# Reshaping a nanobody against a leucine-rich repeat protein

The starting design is a 112-residue nanobody set against the strands and neighbouring loops of a leucine-rich repeat domain-containing protein from *Oceanobacillus jeddahense*. All structures and changes in binding here are predictions, not measurements.

Target: MDENEISDVTPLSNLENLQWLHLDENAISDITPLSNLKNLEILFLNNNAISDLDSLTDLENLWQLGLDDNLIEDITPLKELSLMDMYIRLNGNKFNDDDTINYLRNSGAIVDYDPEERNWEEDETETLAPDEEETEDPGKPE

Starting binder: EVQLVESGGGLVQAGGSLRLSCVASGILTDDNNLAWYRQPPGNERDWVATIFRDLTRYADSVKGRFTVSRDNAKNTLYLQMNSLEPEDTATYYCWDYTRDIWGQGTLVTVSS

Backbone model:
Amino acid sequence: MDENEISDVTPLSNLENLQWLHLDENAISDITPLSNLKNLEILFLNNNAISDLDSLTDLENLWQLGLDDNLIEDITPLKELSLMDMYIRLNGNKFNDDDTINYLRNSGAIVDYDPEERNWEEDETETLAPDEEETEDPGKPE
Amino acid sequence: EVQLVESGGGLVQAGGSLRLSCVASGILTDDNNLAWYRQPPGNERDWVATIFRDLTRYADSVKGRFTVSRDNAKNTLYLQMNSLEPEDTATYYCWDYTRDIWGQGTLVTVSS
Repeated sequence: MDENEISDVTPLSNLENLQWLHLDENAISDITPLSNLKNLEILFLNNNAISDLDSLTDLENLWQLGLDDNLIEDITPLKELSLMDMYIRLNGNKFNDDDTINYLRNSGAIVDYDPEERNWEEDETETLAPDEEETEDPGKPE
Repeated sequence: EVQLVESGGGLVQAGGSLRLSCVASGILTDDNNLAWYRQPPGNERDWVATIFRDLTRYADSVKGRFTVSRDNAKNTLYLQMNSLEPEDTATYYCWDYTRDIWGQGTLVTVSS
């Protein structure tokens, strides 16, 4: 049985002593159940289907956060985190927000983000979702 | 391809110390996010310690007893393990999160 397609993280919601979670390469979209895990220092959620980051804002001990290759369009909730010395991966998402990236870095976060690394590069552009690669805002030249 | 090779494992009495080494075949810099994990016999792999630049974090079960460090000139990650307990018995792995590569592991056995 292939069990690497986790989508429901509700079973984790009361494991309040967890210091780390590696959940890369799953099918997670709703991370609300993680909002109570106040002791998390390491949270890797790369290659999921996450778009809403509001549930992360109370995780005051986060030091390492992996969010590469998700569906994130709004990274402004990350401004609420304890950013000094925090390592964040944000490649391959859908946001175009250089101002927030600069805010995170100026607040002391180490942000692994390259605006040339978008998660649509391999969608062949002329498929069922035409024009999502149309003119980007000047602040995010994806 | 960069490889990681752990060494320094062995049999030690409870209360003793060991120092593990993890040598990278490629260049390590402060931008490599490096960690130690361990897998006790018959159990899941568990986080031990992480070092990124000069910053370190530890699992609660090892705080005050283990120290992670690195020497970039030698391309080596270290784990100093003091006050060892039988519960520290495991195969210890180093991990370069930046490159997503694991070592092959070194076995530590702590006898009472």

Numbering is sequential along each chain, not by an antibody scheme. The binder's CDR2 gathers around target Trp63, its CDR3 lies on target His22, Phe44, Tyr87 and Arg89, and its framework meets target Gln19 and Trp20. Each candidate makes substitutions in the working design, the best binder so far, and is compared with it.

## 1. Does Thr50Ile/Tyr58Glu strengthen the predicted hold on the target?

In CDR2, Thr50 rests against target Trp63, and Tyr58 grazes target Gln19. No, predicted binding gets far weaker, and the starting design stays. No reliable pose emerges; a bulkier residue 50 or added charge on an acidic target could be responsible.

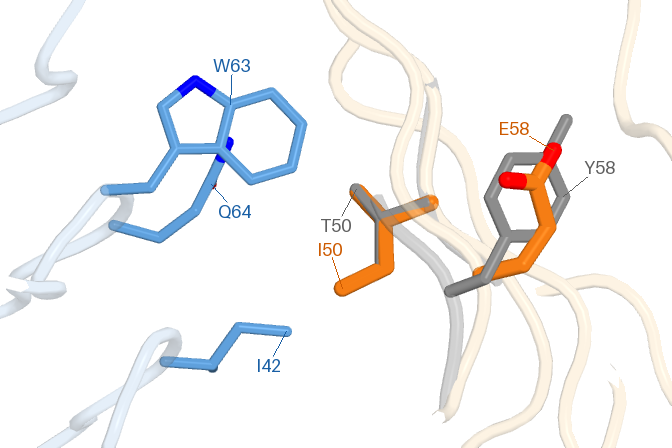
Thr50Ile/Tyr58Glu overlaid on the earlier pose near target Ile42, Trp63 and Gln64, with old side chains gray, new ones orange and target residues blue. Dashes in these pictures mark polar contacts in a single prediction; a bond that most other predictions lack is treated as absent in the text.

## 2. How does Phe52Tyr/Leu55Gly affect the modelled bound state?

In CDR2, Phe52 contacts target Trp63, Tyr87 and Ile110, while Leu55 contacts target Trp63 and Asp85. The modelled bound state is greatly destabilised. Its geometry is uncertain, but burying a hydroxyl or removing a side chain beside target Trp63 could be costly.

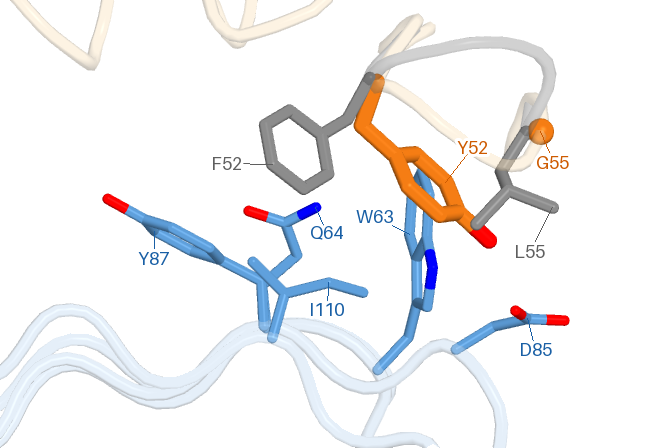
Phe52Tyr/Leu55Gly overlaid on the earlier pose near target Trp63, Asp85, Tyr87 and Ile110.

## 3. Would Leu55Thr/Tyr58Phe tighten or loosen the predicted grip?

Leu55 spans target Trp63 and Asp85; Tyr58 only brushes target Gln19. Neither, likely: predicted binding is about the same, so the working design stands. Thr55 keeps only the tryptophan contact and Phe58 remains peripheral, suggesting that a small polar residue is tolerable at 55.

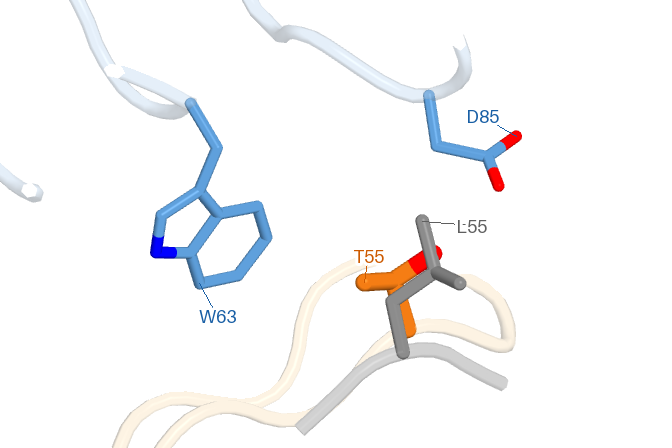
Leu55Thr beside target Trp63 and Asp85.

## 4. Can I make Arg53Tyr/Tyr97Glu without losing predicted binding?

Arg53 in CDR2 leans on target Ile110. Tyr97 in CDR3 lies against target Phe44, Tyr87 and Arg89 and hydrogen-bonds to target Asn46. Yes, binding is predicted to improve, and both substitutions are carried forward. Tyr53 keeps the isoleucine contact, while Glu97 retains only target Phe44. An aromatic ring may suit the nonpolar isoleucine, but the contacts alone do not explain the gain.

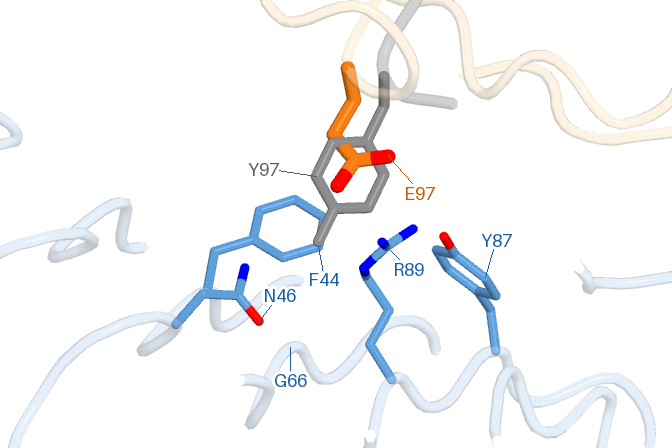
Tyr97Glu among target Phe44, Asn46, Tyr87 and Arg89.

## 5. Is predicted binding increased, decreased or unchanged by Asp31Glu/Glu97Asp?

Asp31 in CDR1 has no lasting target contact, and Glu97 touches target Phe44. Predicted binding is sharply decreased. The binder shifts: Asp97 meets target Trp20 and hydrogen-bonds to target His22, while framework Tyr37 loses both partners. The shorter acid may favor a poorer seating, though position 31 could contribute.

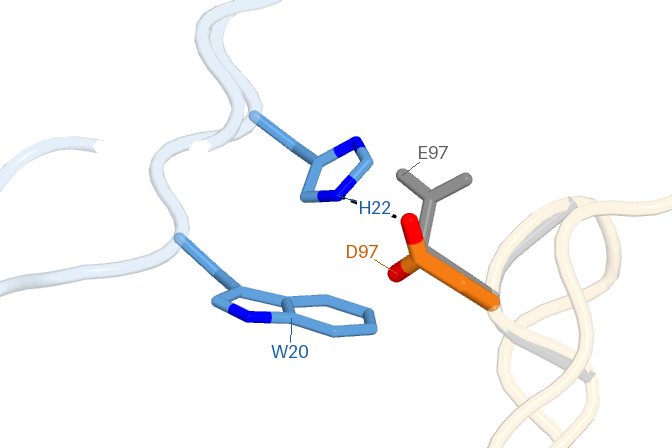
Glu97Asp near target Trp20 and His22, with the old binder overlaid on the new pose.

## 6. What does Leu55Arg/Trp95Phe do to the predicted interaction?

Leu55 touches target Trp63 and Asp85; Trp95 in CDR3 covers target His22 and Phe44. The predicted interaction loosens greatly. Arg55 forms a salt bridge with target Asp85 but leaves Trp63, Phe95 reaches only target His22, and binder Asp100 nears the like-charged target Asp24. Lost aromatic packing plausibly outweighs the new bridge.

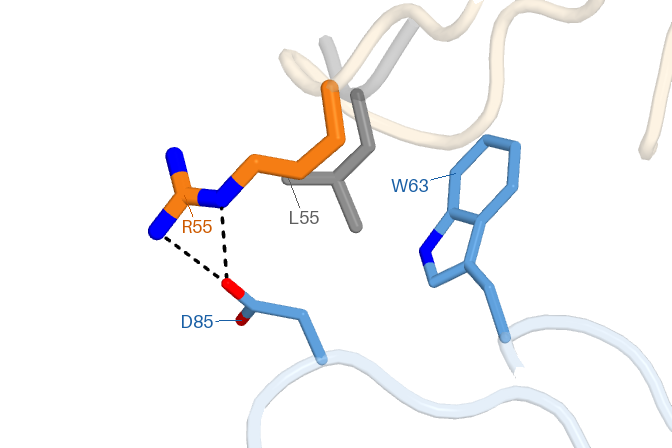
Leu55Arg beside target Trp63 and Asp85.

## 7. Does Tyr53His/Leu55Arg strengthen the predicted hold?

Tyr53 rests on target Ile110, and Leu55 on target Trp63 and Asp85. No, predicted binding gets weaker. All three contacts survive, and Arg55 adds a salt bridge to target Asp85, so the loss has no obvious cause. The smaller, more polar histidine may cover the isoleucine less well.

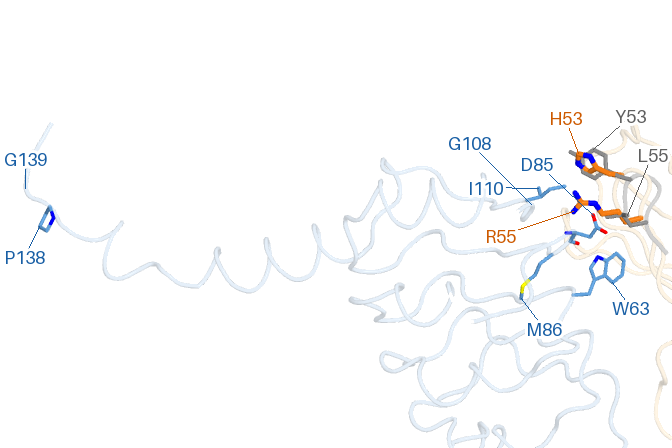
Tyr53His/Leu55Arg near target Trp63, Asp85 and Ile110.

## 8. How does Tyr53Trp/Arg57Val affect the modelled bound state?

Tyr53 contacts target Ile110. Arg57 in CDR2 forms a salt bridge with target Glu41, hydrogen-bonds to the backbone of target Asn61 and lies against target Trp63. The modelled bound state is strongly destabilised, with no dependable pose. Valine cannot supply arginine's polar links, a likely cost, although tryptophan's bulk may also matter.

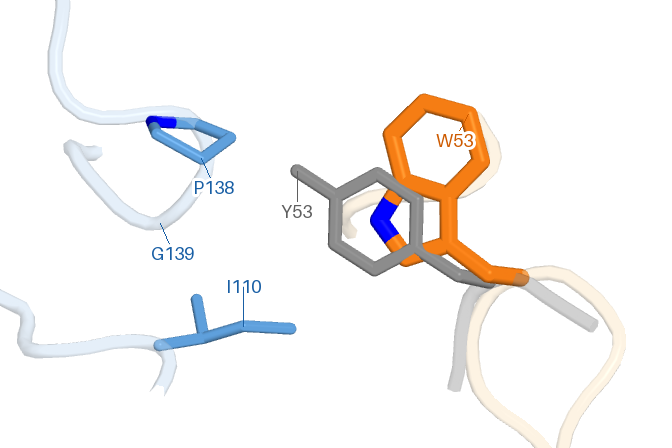
Tyr53Trp overlaid on the earlier pose near target Ile110, Pro138 and Gly139.

## 9. Would Tyr58Val/Trp95Thr tighten or loosen the predicted grip?

Tyr58 skims target Gln19 and Glu41, while Trp95 covers target His22 and Phe44. The predicted grip loosens considerably. Neither new residue holds a steady contact, although binder Glu97 picks up target His22. Threonine is probably too small to replace the broad indole ring.

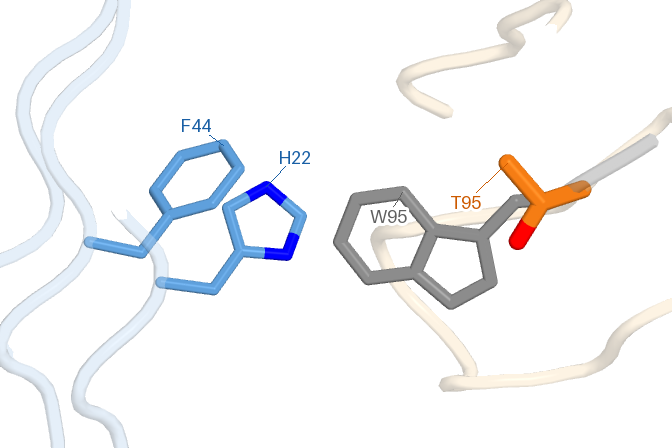
Trp95Thr near target His22 and Phe44.

## 10. Can I make Leu55Asn/Thr98Gln without losing predicted binding?

Leu55 contacts target Trp63 and Asp85; Thr98 in CDR3 has no steady partner. Yes, predicted binding improves, and both substitutions join the working design. Asn55 keeps both contacts, Gln98 brushes target Tyr87 and Arg89, and binder Tyr58 gains a backbone hydrogen bond to target Gln19. An amide may suit the aspartate's surroundings better than leucine, but neither substitution is isolated.

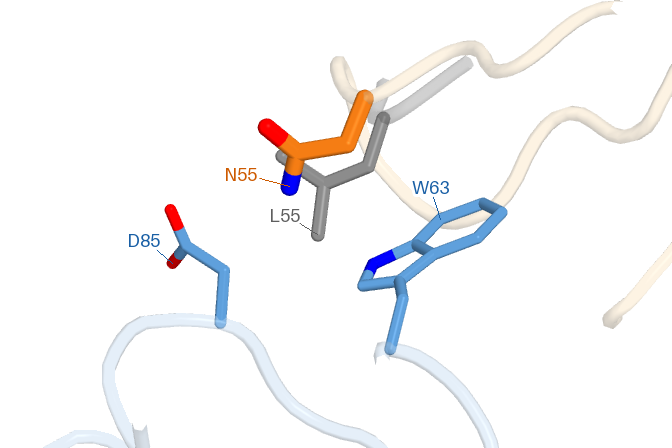
Leu55Asn beside target Trp63 and Asp85.

## 11. Is predicted binding increased, decreased or unchanged by Asn55Leu/Glu97Tyr?

Asn55 touches target Trp63 and Asp85. In the working design, Glu97 now contacts target Phe44, hydrogen-bonds to target Tyr87 and forms a salt bridge with target Arg89. Predicted binding is greatly decreased. Both restored residues recover their original contacts, but the salt bridge and binder Tyr58's backbone bond disappear, suggesting that these polar links matter.

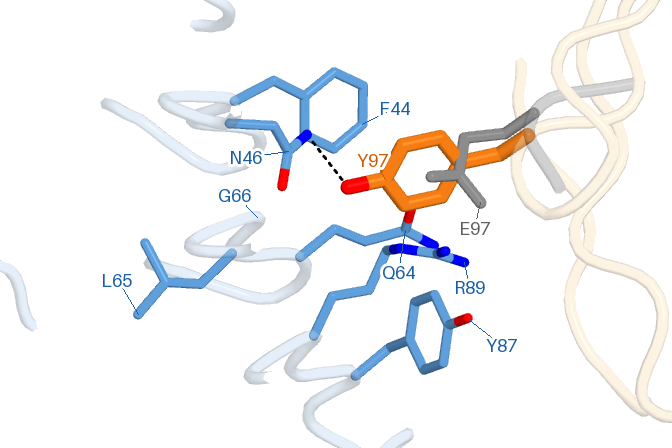
Glu97Tyr among target Phe44, Asn46, Tyr87 and Arg89.

## 12. What does Tyr53Arg/Arg57Gln do to the predicted interaction?

Tyr53 meets target Ile110, and Arg57 engages target Glu41, Asn61 and Trp63. The predicted interaction becomes much looser. Arg53 still reaches the isoleucine, but Gln57 keeps only the tryptophan, and binder Tyr58 loses its backbone bond. Glutamine probably lacks the necessary reach and charge, though the reversal at 53 may contribute.

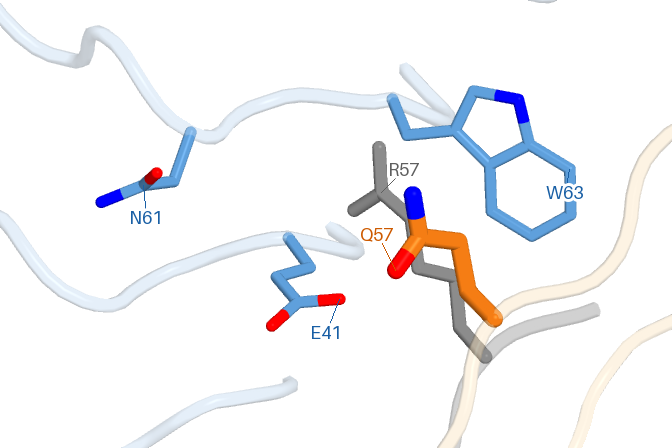
Arg57Gln near target Glu41, Asn61 and Trp63.

## 13. Does Asn33Ser/Arg57Asp strengthen the predicted hold?

Asn33 in CDR1 hydrogen-bonds to target Gln64 and touches target Tyr87; Arg57 pairs with target Glu41. No, predicted binding gets far weaker. No trustworthy pose results, but aspartate would likely repel that glutamate, and serine may fall short of the glutamine.

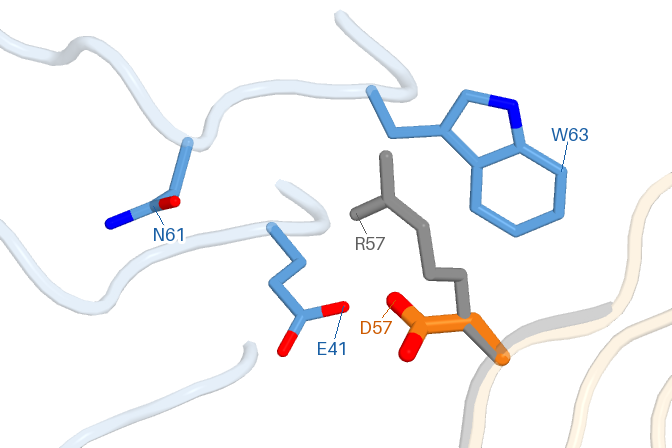
Arg57Asp overlaid on the earlier pose near target Glu41, Asn61 and Trp63.

## 14. How does Asn33Glu/Thr50Ser affect the modelled bound state?

Asn33 sits against target Gln64 and Tyr87, and Thr50 against target Trp63. The modelled bound state is severely destabilised, and the binder's placement is unresolved. Glutamate may bury a charge, while serine lacks a methyl group that could help pack the tryptophan.

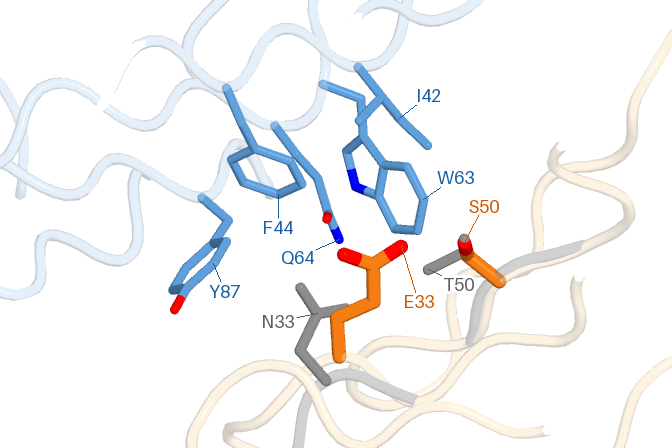
Asn33Glu/Thr50Ser overlaid on the earlier pose near target Trp63, Gln64 and Tyr87.

## 15. Would Asn55Lys/Glu97Tyr tighten or loosen the predicted grip?

Asn55 contacts target Trp63 and Asp85; Glu97 engages target Phe44, Tyr87 and Arg89. The predicted grip loosens. Lys55 gains a salt bridge to target Asp85, but Tyr97 gives up the one to target Arg89, and binder Asn33 leaves target Tyr87. The drop is milder than in candidate 11, which differs only at 55, suggesting that lysine suits this spot better than leucine here.

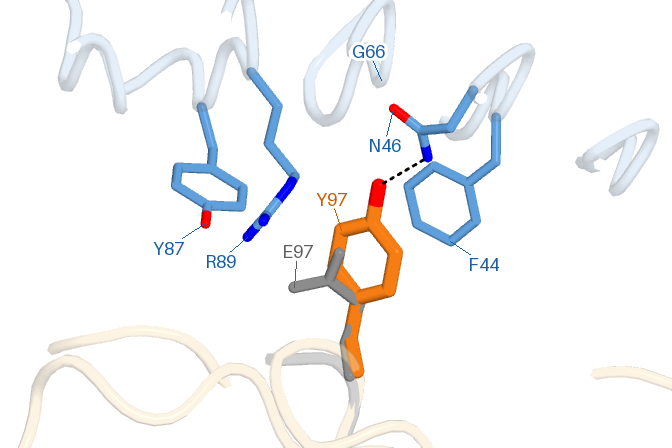
Glu97Tyr among target Phe44, Asn46, Tyr87 and Arg89.

## 16. Can I make Phe52Ile/Ala59Gly without losing predicted binding?

In CDR2, Phe52 contacts target Trp63, Tyr87 and Ile110, while Ala59 grazes target Gln19. Yes, binding is expected to improve, and both substitutions are kept. Ile52 touches only target Tyr87, and Gly59 stays marginal. The contacts do not explain this gain; relieved crowding or added backbone freedom might.

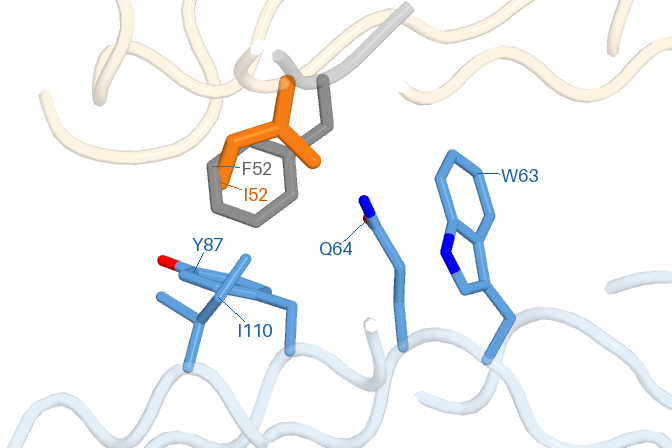
Phe52Ile among target Trp63, Gln64, Tyr87 and Ile110.

## What does this target want from a binder?

Candidate 16 is the best overall, with a confidently modelled interface and far better predicted binding than the start. It carries Phe52Ile/Arg53Tyr/Leu55Asn/Ala59Gly/Tyr97Glu/Thr98Gln.

Final binder: EVQLVESGGGLVQAGGSLRLSCVASGILTDDNNLAWYRQPPGNERDWVATIIYDNTRYGDSVKGRFTVSRDNAKNTLYLQMNSLEPEDTATYYCWDEQRDIWGQGTLVTVSS

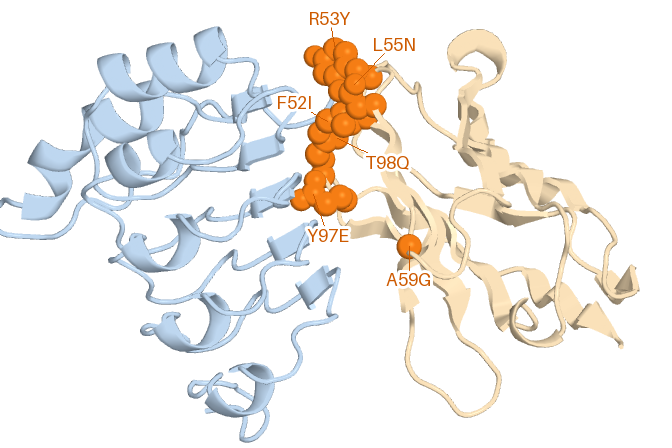
The final complex, with the target pale blue, the binder pale orange and side chains differing from the start as orange spheres.

Because substitutions came in pairs, individual preferences are inferences. The predictions favor two long, charged binder residues: Arg57 facing target Glu41, and Glu97 facing target Arg89. They also favor a broad aromatic, Trp95, over target His22 and Phe44, and an amide, Asn33, at target Gln64.

In CDR2, they favor compact Thr50 and polar Asn55 around target Trp63, nonpolar Ile52 on target Tyr87, and aromatic Tyr53 on target Ile110. Framework residues Tyr37, Asp46, Trp47 and Asp60, never varied, hold the patch around target Gln19, Trp20 and His22.

The predictions argue against replacing Arg57 with a neutral or acidic residue, shrinking Trp95, shortening Glu97 or disturbing Asn33 and Thr50. A new salt bridge to target Asp85 is not enough by itself: every candidate that forms one has weaker predicted binding than its working design.